A binder for this site had to satisfy two kinds of chemistry at once. The target, an XRE family transcriptional regulator from Bacillota, presented greasy side chains that favor burial, interspersed with charged groups that are costly to remove from water unless they find a partner. The structures and binding effects described here all came from computation rather than measurement, and they may be mistaken.

Target sequence: MIDDSSMKFCNLLAQMIKEAGLSNVKFYTALGIKKPYFYDILSGKVNPPPSERQFAMLRLLKPKPEQIELFFDLAAQERNEVPADIAQTLKNKDLCRELRNDIDYEKLLKNGEYKNE

Starting binder, a 76-residue minibinder: GEPMSPRERFAALLLALAKRTTDPALAARLYRWYRILMANPGFKFFPPADEIDEAELRYQEEFPDDDDDDDDDDDD

Structure prediction before any mutation:
């Protein structure tokens, strides 16, 4: 469960950079973003970056699997959007076609959830 | 059938994926995001993956040449 008062995206990011053994300069240089943008992200002055930058960050940081979901959820919460990993999964057209075949749209939209009866 | 908004269509995919997965933590996460999406009319669900957002664009415009790799004095 995310504790938004003690864990923000910027705090997790700072911890992950340190755990990866990267300097801040090496990190934002490899990522390809401007220094003032990076430090405003890291201080929490601006929102987490969009999905492409989030994936690029994770490719550099190579964090523990349990941190990956939290990384995406914190970014999504602060950006008011769907987590980037979920959005990427749902770009798979074959998967979405299978999912759509299983949906009872009338029941789902009328009740807001599917019930197994 | 009945016209569904893009948001409603996306929400249906979240629920379908939650029912399909065998990982209960992922299912709970997907149900949570479904509820957030349905409760928030301004909620974004398909941002373009290759787009630099407006926040970063402001930094690129304000710091076009002096902020490149020349200011590498944060290390050491």
């Amino acid at each position: 469960m995310i504790d938004d008062s003690s864990m923000k995206f910027c705090n997790l990011l700072a911890q992950m950079i340190k755990e990866a053994g990267l300097s801040n300069v090496k990190f934002y240089t490899a990522l390809g973003i401007k220094k003032p943008y990076f430090y405003d992200i890291l201080s929490g002055k601006v929102n987490p970056p969009p999905s492409e930058r989030q994936f690029a960050m994770l490719r550099l940081l190579k964090p523990k699997p349990e941190q990956i979901e939290l990384f995406f959820d914190l970014a999504a919460q602060e950006r008011n959007e769907v987590p980037a990993d979920i959005a990427q999964t749902l770009k798979n057209k074959d998967l979405c076609r299978e999912l759509r075949n299983d949906i009872d749209y009338e029941k789902l939209l009328k009740n807001g959830e599917y019930k197994n009866e | 059938g009945e016209p569904m908004s893009p948001r409603e269509r996306f929400a249906a995919l979240l629920l379908a994926l939650a029912k399909r997965t065998t990982d209960p933590a992922l299912a709970a996460r997907l149900y949570r995001w479904y509820r957030i999406l349905m409760a928030n009319p301004g909620f974004k669900f398909f941002p373009p993956a290759d787009e630099i957002d407006e926040a970063e664009l402001r930094y690129q415009e304000e710091f076009p040449d002096d902020d490149d790799d020349d200011d590498d004095d944060d290390d050491d």

In the starting model, the binder's first helix lay along the target's hydrophobic Leu90, Leu99 and Ile103, and its second helix met the acidic Asp73 and Asp85. A loop ran beside target residues 80 to 82, and the third helix reached target Pro36, Tyr37 and Asp40. Each candidate changed the binder and was compared with the parent, meaning the best design up to that point.

The first candidate changed Phe10 to Leu, Leu14 to Asn and Asp50 to Asn, and its predicted affinity was far lower than the parent's. In the first helix, Phe10 had spanned target Val82 and Leu90, whereas leucine reached only Val82. Asn14 put a polar amide near the same greasy patch, while loop position 50 stayed peripheral. Binder Lys44 also lost its salt bridge to target Glu81. Poorer hydrophobic burial was a plausible cause, but the blame could not be divided among the changes.

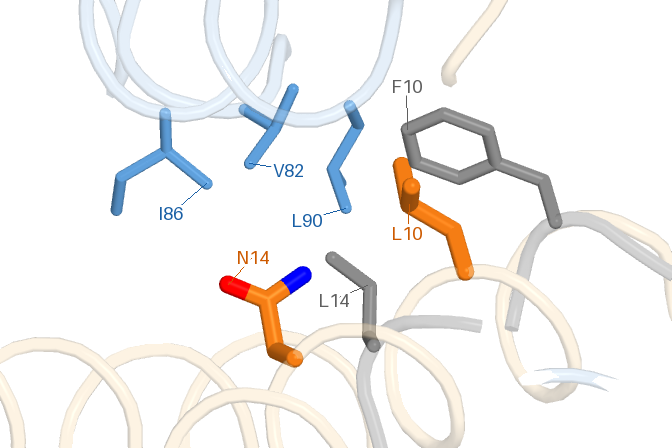
Phe10 to Leu and Leu14 to Asn near target Val82, Ile86 and Leu90, with old side chains gray, new ones orange and target residues blue. Dashes in these pictures mark polar contacts in a single prediction; the text goes by what most predictions agree on, which may be fewer bonds.

With Asp53 to Ile, the binder was predicted to grip the target less well. This loop aspartate had rested against target Pro50 and formed a salt bridge with target Arg79. Isoleucine kept neither contact, the pose shifted, and binder Phe63 lost its backbone hydrogen bond to target Lys34. A hydrocarbon side chain was probably a poor neighbor for the arginine's charge.

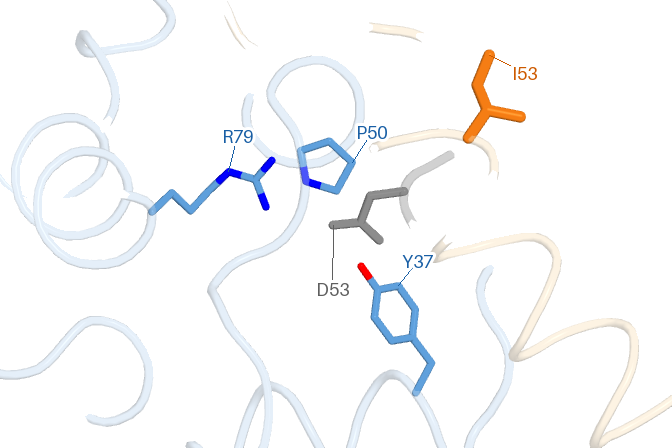
Asp53 to Ile, with target Tyr37, Pro50 and Arg79.

For Ala12 to Tyr, Leu13 to Lys and Glu51 to Asn together, the prediction was that binding deteriorated. Leu13, in the first helix, had nestled among target Leu90, Cys96, Leu99 and Arg100, but lysine retained only Leu90. Tyr12 gave up alanine's contact with target Ile103, and loop position 51 remained marginal. Placing a charge in a largely hydrophobic pocket was the likeliest problem, although that change was not tested alone.

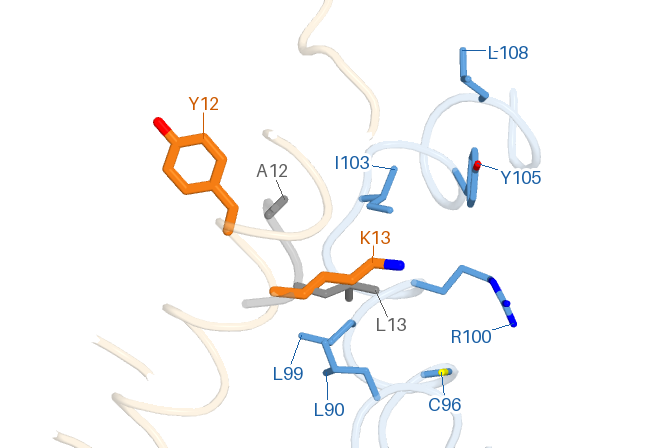
Leu13 to Lys and Ala12 to Tyr, with target residues including Leu90, Cys96, Leu99 and Ile103.

After Tyr59 to His, Phe63 to Lys and Asp71 to Ser, modelled binding was on par with the parent's. Histidine preserved much of tyrosine's role in the third helix, lying against target Pro36 and Tyr37 and hydrogen bonding to target Asp40, though it missed Val46. Lys63 and Ser71, further along the chain, made no lasting contacts. Binder Asp53 traded its salt bridge for a hydrogen bond to target Tyr37, which suggested that it could use more than one polar partner.

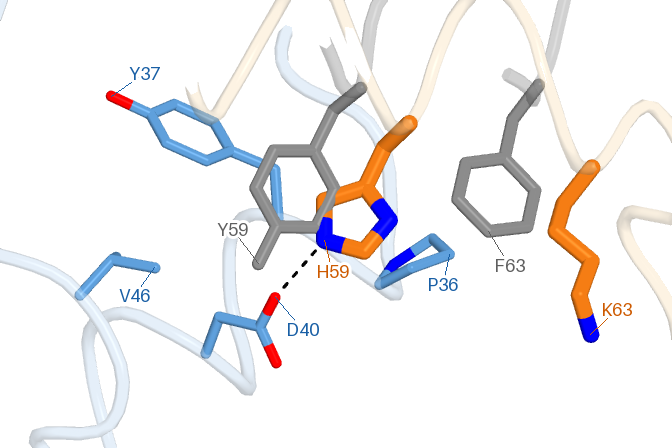
Tyr59 to His and Phe63 to Lys, with target Pro36, Tyr37, Asp40 and Val46.

Changing Met4 to Leu gave higher predicted affinity. In the loop before the first helix, methionine had touched target Tyr105, and leucine added target Leu109. Elsewhere, binder Leu37 and Pro47 picked up target Val82 and Ala87, while Leu13 slipped off Cys96. The branched, less flexible leucine may have fitted this hydrophobic surface more snugly. This candidate became the parent.

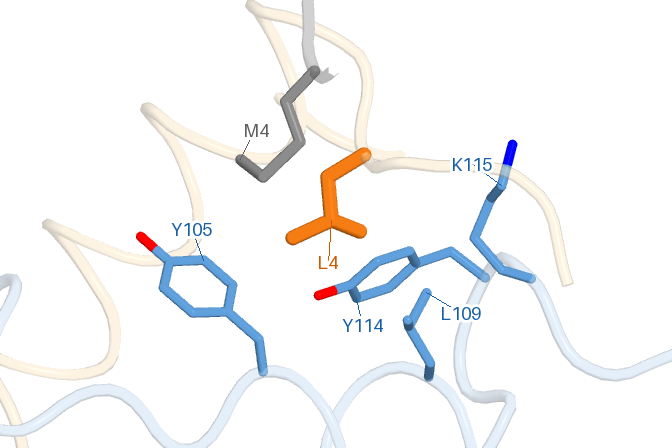
Met4 to Leu, with target Tyr105, Leu109, Tyr114 and Lys115.

With Glu2 to Pro, the binder was expected to hold the target about as well as before. Near the amino terminus, glutamate had only grazed target Leu109 and Lys115, and proline engaged neither. There was apparently little to lose, and the parent was retained.

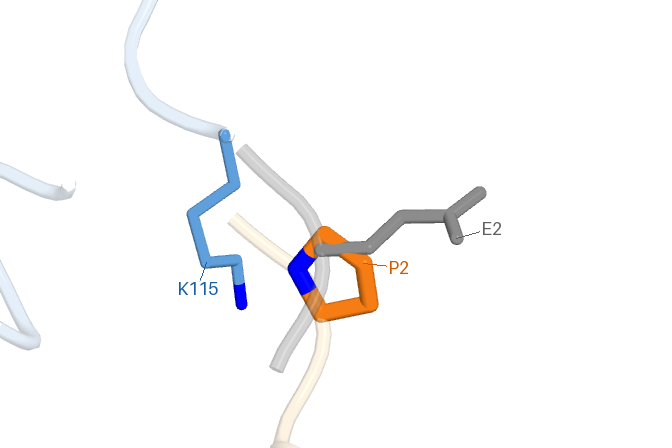
Glu2 to Pro, with target Lys115.

The predicted result of Phe63 to Pro was that binding held steady. Phenylalanine, just past the third helix, had leaned on target Pro36 and made a backbone hydrogen bond to target Lys34. Proline did neither, while binder Arg20 gained a salt bridge to target Asp102. As with lysine here, the lost contacts seemed dispensable or easily offset.

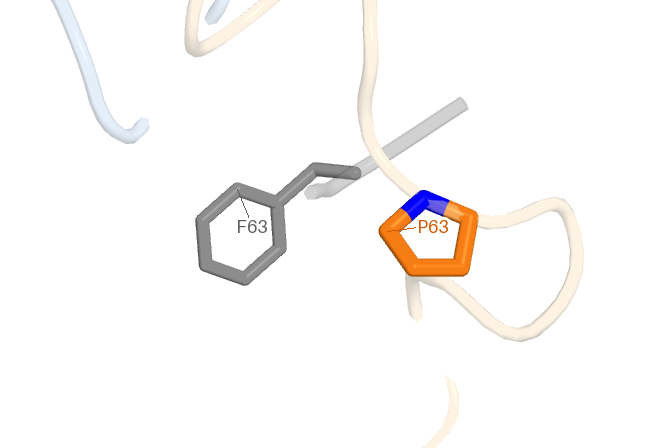
Phe63 to Pro, with the old binder laid onto the new pose and no target residue close enough to draw.

After Glu2 to Pro, Phe43 to Met and Phe63 to Trp, computed binding was better than the parent's. In the central loop, Met43 kept phenylalanine's contacts with target Asn80 and Glu81 and also reached Val82, which Phe43 no longer touched in the parent. Trp63 preserved the contacts with target Lys34 and Pro36, and Pro2 stayed clear. Since Pro2 alone had been neutral, the flexible methionine or the broader tryptophan ring may have helped, but neither was isolated. All three changes passed into the new parent.

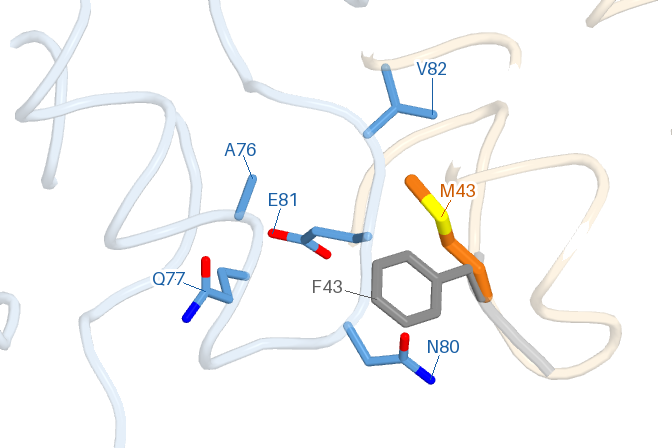
Phe43 to Met, with target Ala76, Gln77, Asn80, Glu81 and Val82.

Changing Asp71 to Ala left predicted affinity similar. Neither residue made a persistent contact from the binder's acidic tail, so this particular charge seemed to contribute little.

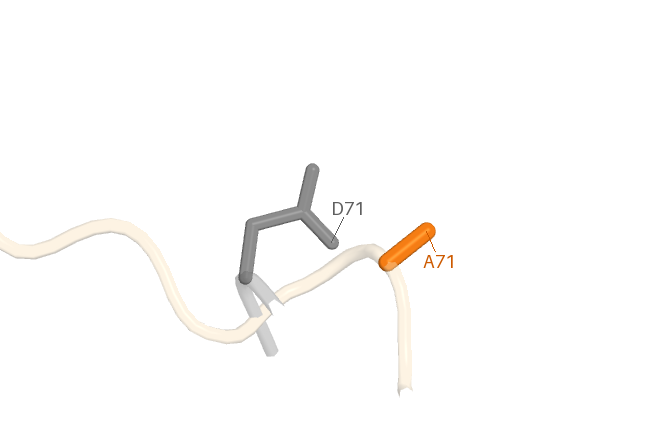
Asp71 to Ala, with the old binder laid onto the new pose and no target residue within drawing range.

With Leu15 to Phe, the modelled grip was about the same. Both side chains reached from the first helix to target Leu108. Binder Leu14 and Trp33 gained contacts with target Leu90 and Ile86, but these brought no evident benefit. Either hydrophobic shape apparently sufficed at position 15.

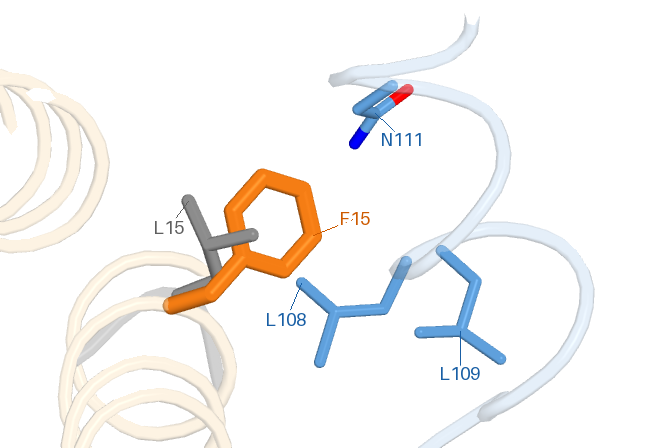
Leu15 to Phe, with target Leu108, Leu109 and Asn111.

For Tyr34 to Gln, binding was predicted to hold steady. The tyrosine, in the second helix, had touched target Leu109, and glutamine let that contact go, while binder Ala12 regained target Ile103. Tyr34 therefore looked like an optional part of the interface.

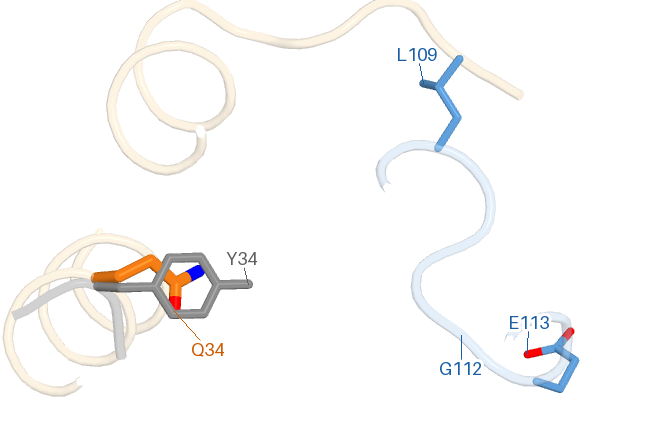
Tyr34 to Gln, with target Leu109, Gly112 and Glu113.

After Arg29 to Lys, Trp33 to Met and Tyr59 to Met, predicted binding was far worse than the parent's. From the second helix, Arg29 had formed salt bridges with target Asp73 and Asp85, while Trp33 had hydrogen bonded to Asp73 and covered Ala76 and Pro83. Tyr59 had hydrogen bonded to target Asp40. Lysine keeps the charge but lacks arginine's broad guanidinium group, and methionine cannot donate either ring's hydrogen bond. The candidate could not be placed reliably on the target, so its contacts were unknown and no single change could be blamed.

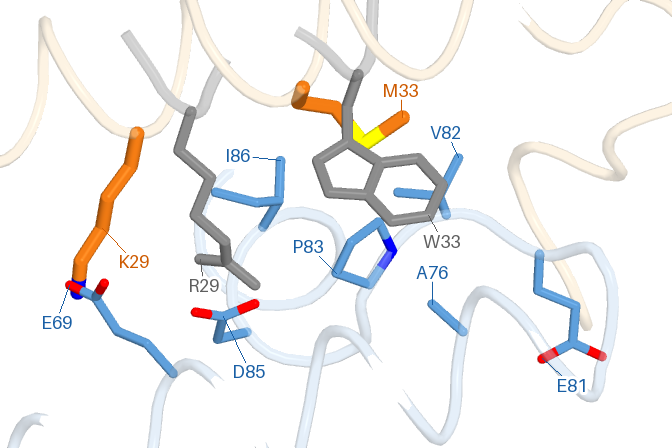
Trp33 to Met and Arg29 to Lys, with target residues including Glu69, Ala76, Pro83 and Asp85.

Changing Glu51 to Ala yielded similar predicted affinity. This loop glutamate had lain against target Glu52, and alanine merely skimmed Pro50 and Glu52. Contact between like charges probably offered little worth keeping.

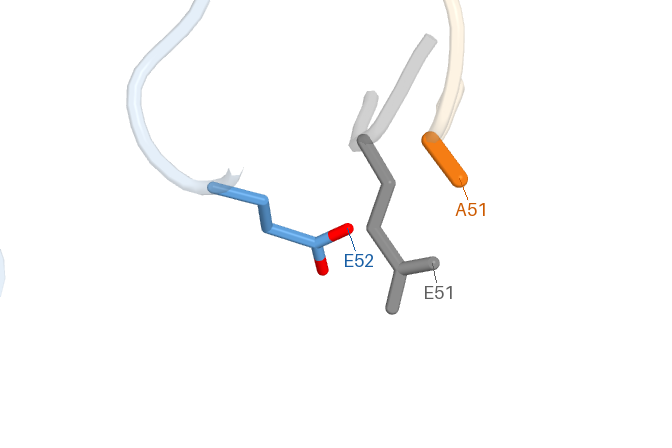
Glu51 to Ala, with target Glu52.

With Phe10 to Leu alone, the binder was predicted to grip the target worse. Once again, leucine kept target Val82 but fell short of Leu90, and new contacts from binder Phe46 and Ala55 did not compensate. The larger aromatic ring seemed necessary to span the patch. The loss was smaller than in the first candidate, hinting that the accompanying changes had also mattered there, although the parents differed.

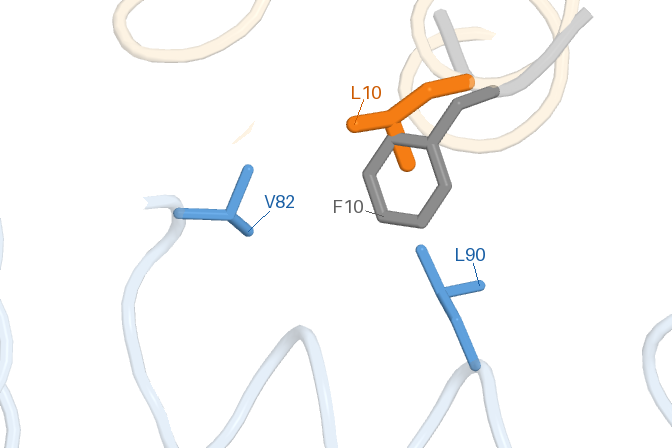
Phe10 to Leu, with target Val82 and Leu90.

The forecast for Met43 to Ile was that binding held steady. Isoleucine stayed against target Asn80 and Glu81 but lost Val82, which binder Leu37 picked up. Methionine's reach to Val82 thus seemed replaceable, a reason for caution in crediting it with the earlier gain.

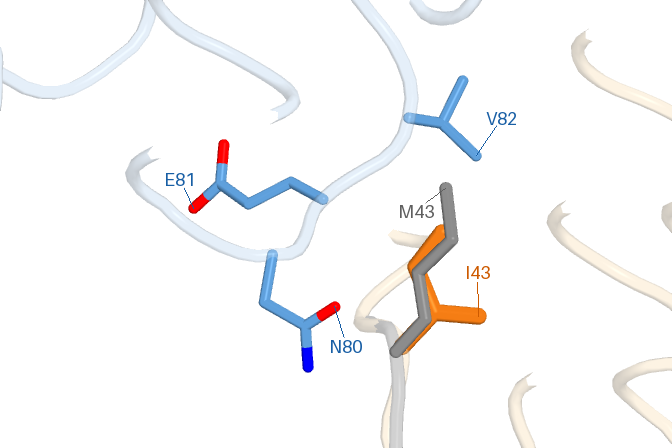
Met43 to Ile, with target Asn80, Glu81 and Val82.

After Asp65 to Gly, expected binding matched the parent's. Both residues only brushed target Lys34 from the start of the tail. Opposite charges can be neighbors without forming a useful salt bridge, as appeared to be the case here.

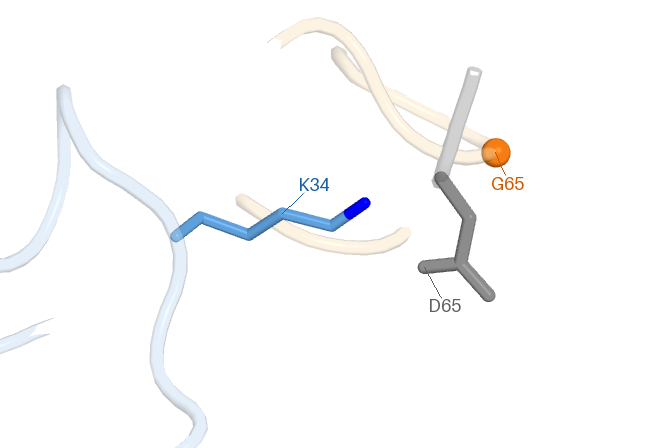
Asp65 to Gly, with target Lys34.

Combining Phe45 to Pro, Asp50 to Glu and Asp68 to Ala gave lower predicted affinity. All lay in loops at the fringe of the interface. Position 45 stayed loosely near target Val82 and position 50 near target Pro50, while Ala68 lost faint contacts with target Lys34 and Lys35. These small differences did not explain the drop. Proline might have strained the backbone beside binder Lys44, which hydrogen bonded to target Asn80 and Val82, but that was conjecture.

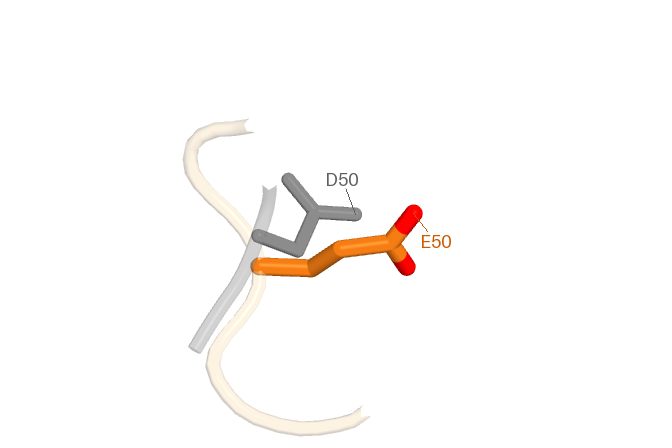
Asp50 to Glu, with no target residue near enough to draw.

With Ala16 to Tyr, the computed grip was worse. Alanine, in the first helix, had sat against target Leu99 and Ile103. Tyrosine kept these and added Leu108, but binder Arg20 lost its salt bridge to target Glu98, and binder Tyr59 lost target Val46. The bulky ring may have disturbed the helix's seating, so that extra contact came at the expense of fit.

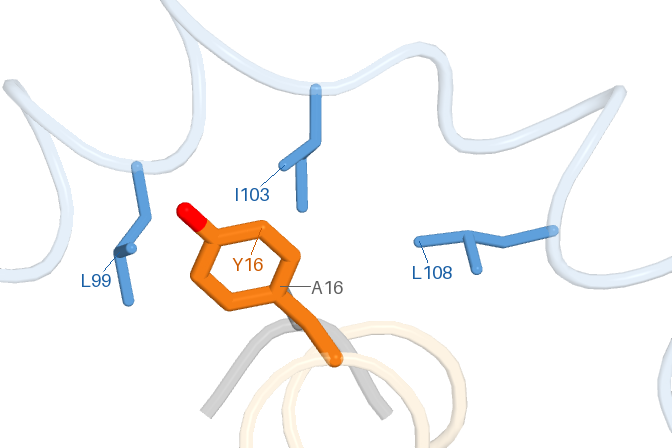
Ala16 to Tyr, with target Leu99, Ile103 and Leu108.

For Arg29 to Val, Phe45 to Val and Glu56 to Trp, binding was predicted to deteriorate sharply. Valine could not reproduce Arg29's pairing with target Asp73 and Asp85, nor could tryptophan replace the salt bridge from Glu56, in the third helix, to target Arg53. Phe45 had been only marginally involved. No trustworthy bound arrangement emerged, so the new contacts could not be read. Both candidates that lost a reliable pose had replaced Arg29, which implicated it without isolating it.

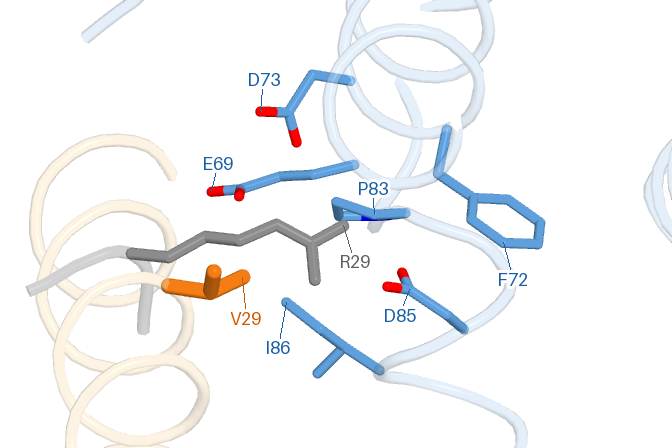
Arg29 to Val, with target residues including Glu69, Asp73, Asp85 and Ile86.

The best design overall carried Glu2 to Pro, Met4 to Leu, Phe43 to Met and Phe63 to Trp. It was predicted to bind better than the starting design, and its interface was modelled with confidence.

Its sequence: GPPLSPRERFAALLLALAKRTTDPALAARLYRWYRILMANPGMKFFPPADEIDEAELRYQEEWPDDDDDDDDDDDD

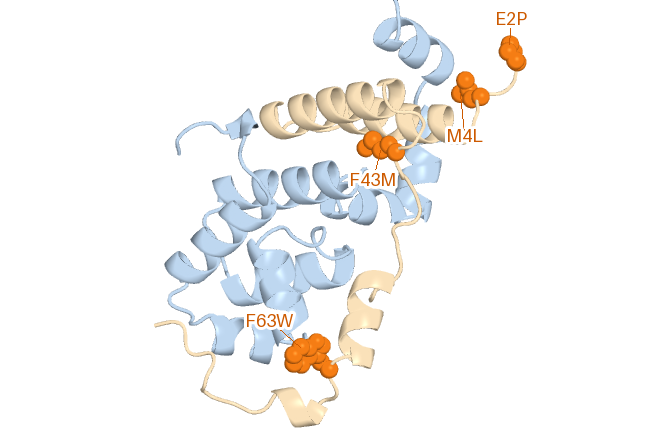
The whole final complex, with the target pale blue, the binder pale orange and side chains that differ from the start as orange spheres.

For this target, the predictions favored well-fitted hydrophobic residues in and before the binder's first helix: leucine at 4 against target Tyr105 and Leu109, phenylalanine at 10 across Val82 and Leu90, and a small residue at 16. They also favored an acidic residue at 53 near target Arg79. On the less direct evidence of combined changes, they supported keeping binder Leu13 in its pocket, Arg29 and Trp33 at target Asp73, Glu56 opposite target Arg53, and a hydrogen-bonding ring at 59 for target Asp40.

Binder positions 15 and 43 accepted alternative hydrophobic residues, and positions 2, 34, 51, 63, 65 and 71 tolerated substitution. The predictions argued against shrinking Phe10, crowding position 16, putting charged or polar groups into the hydrophobic patch, and stripping the target's charged residues of their polar partners.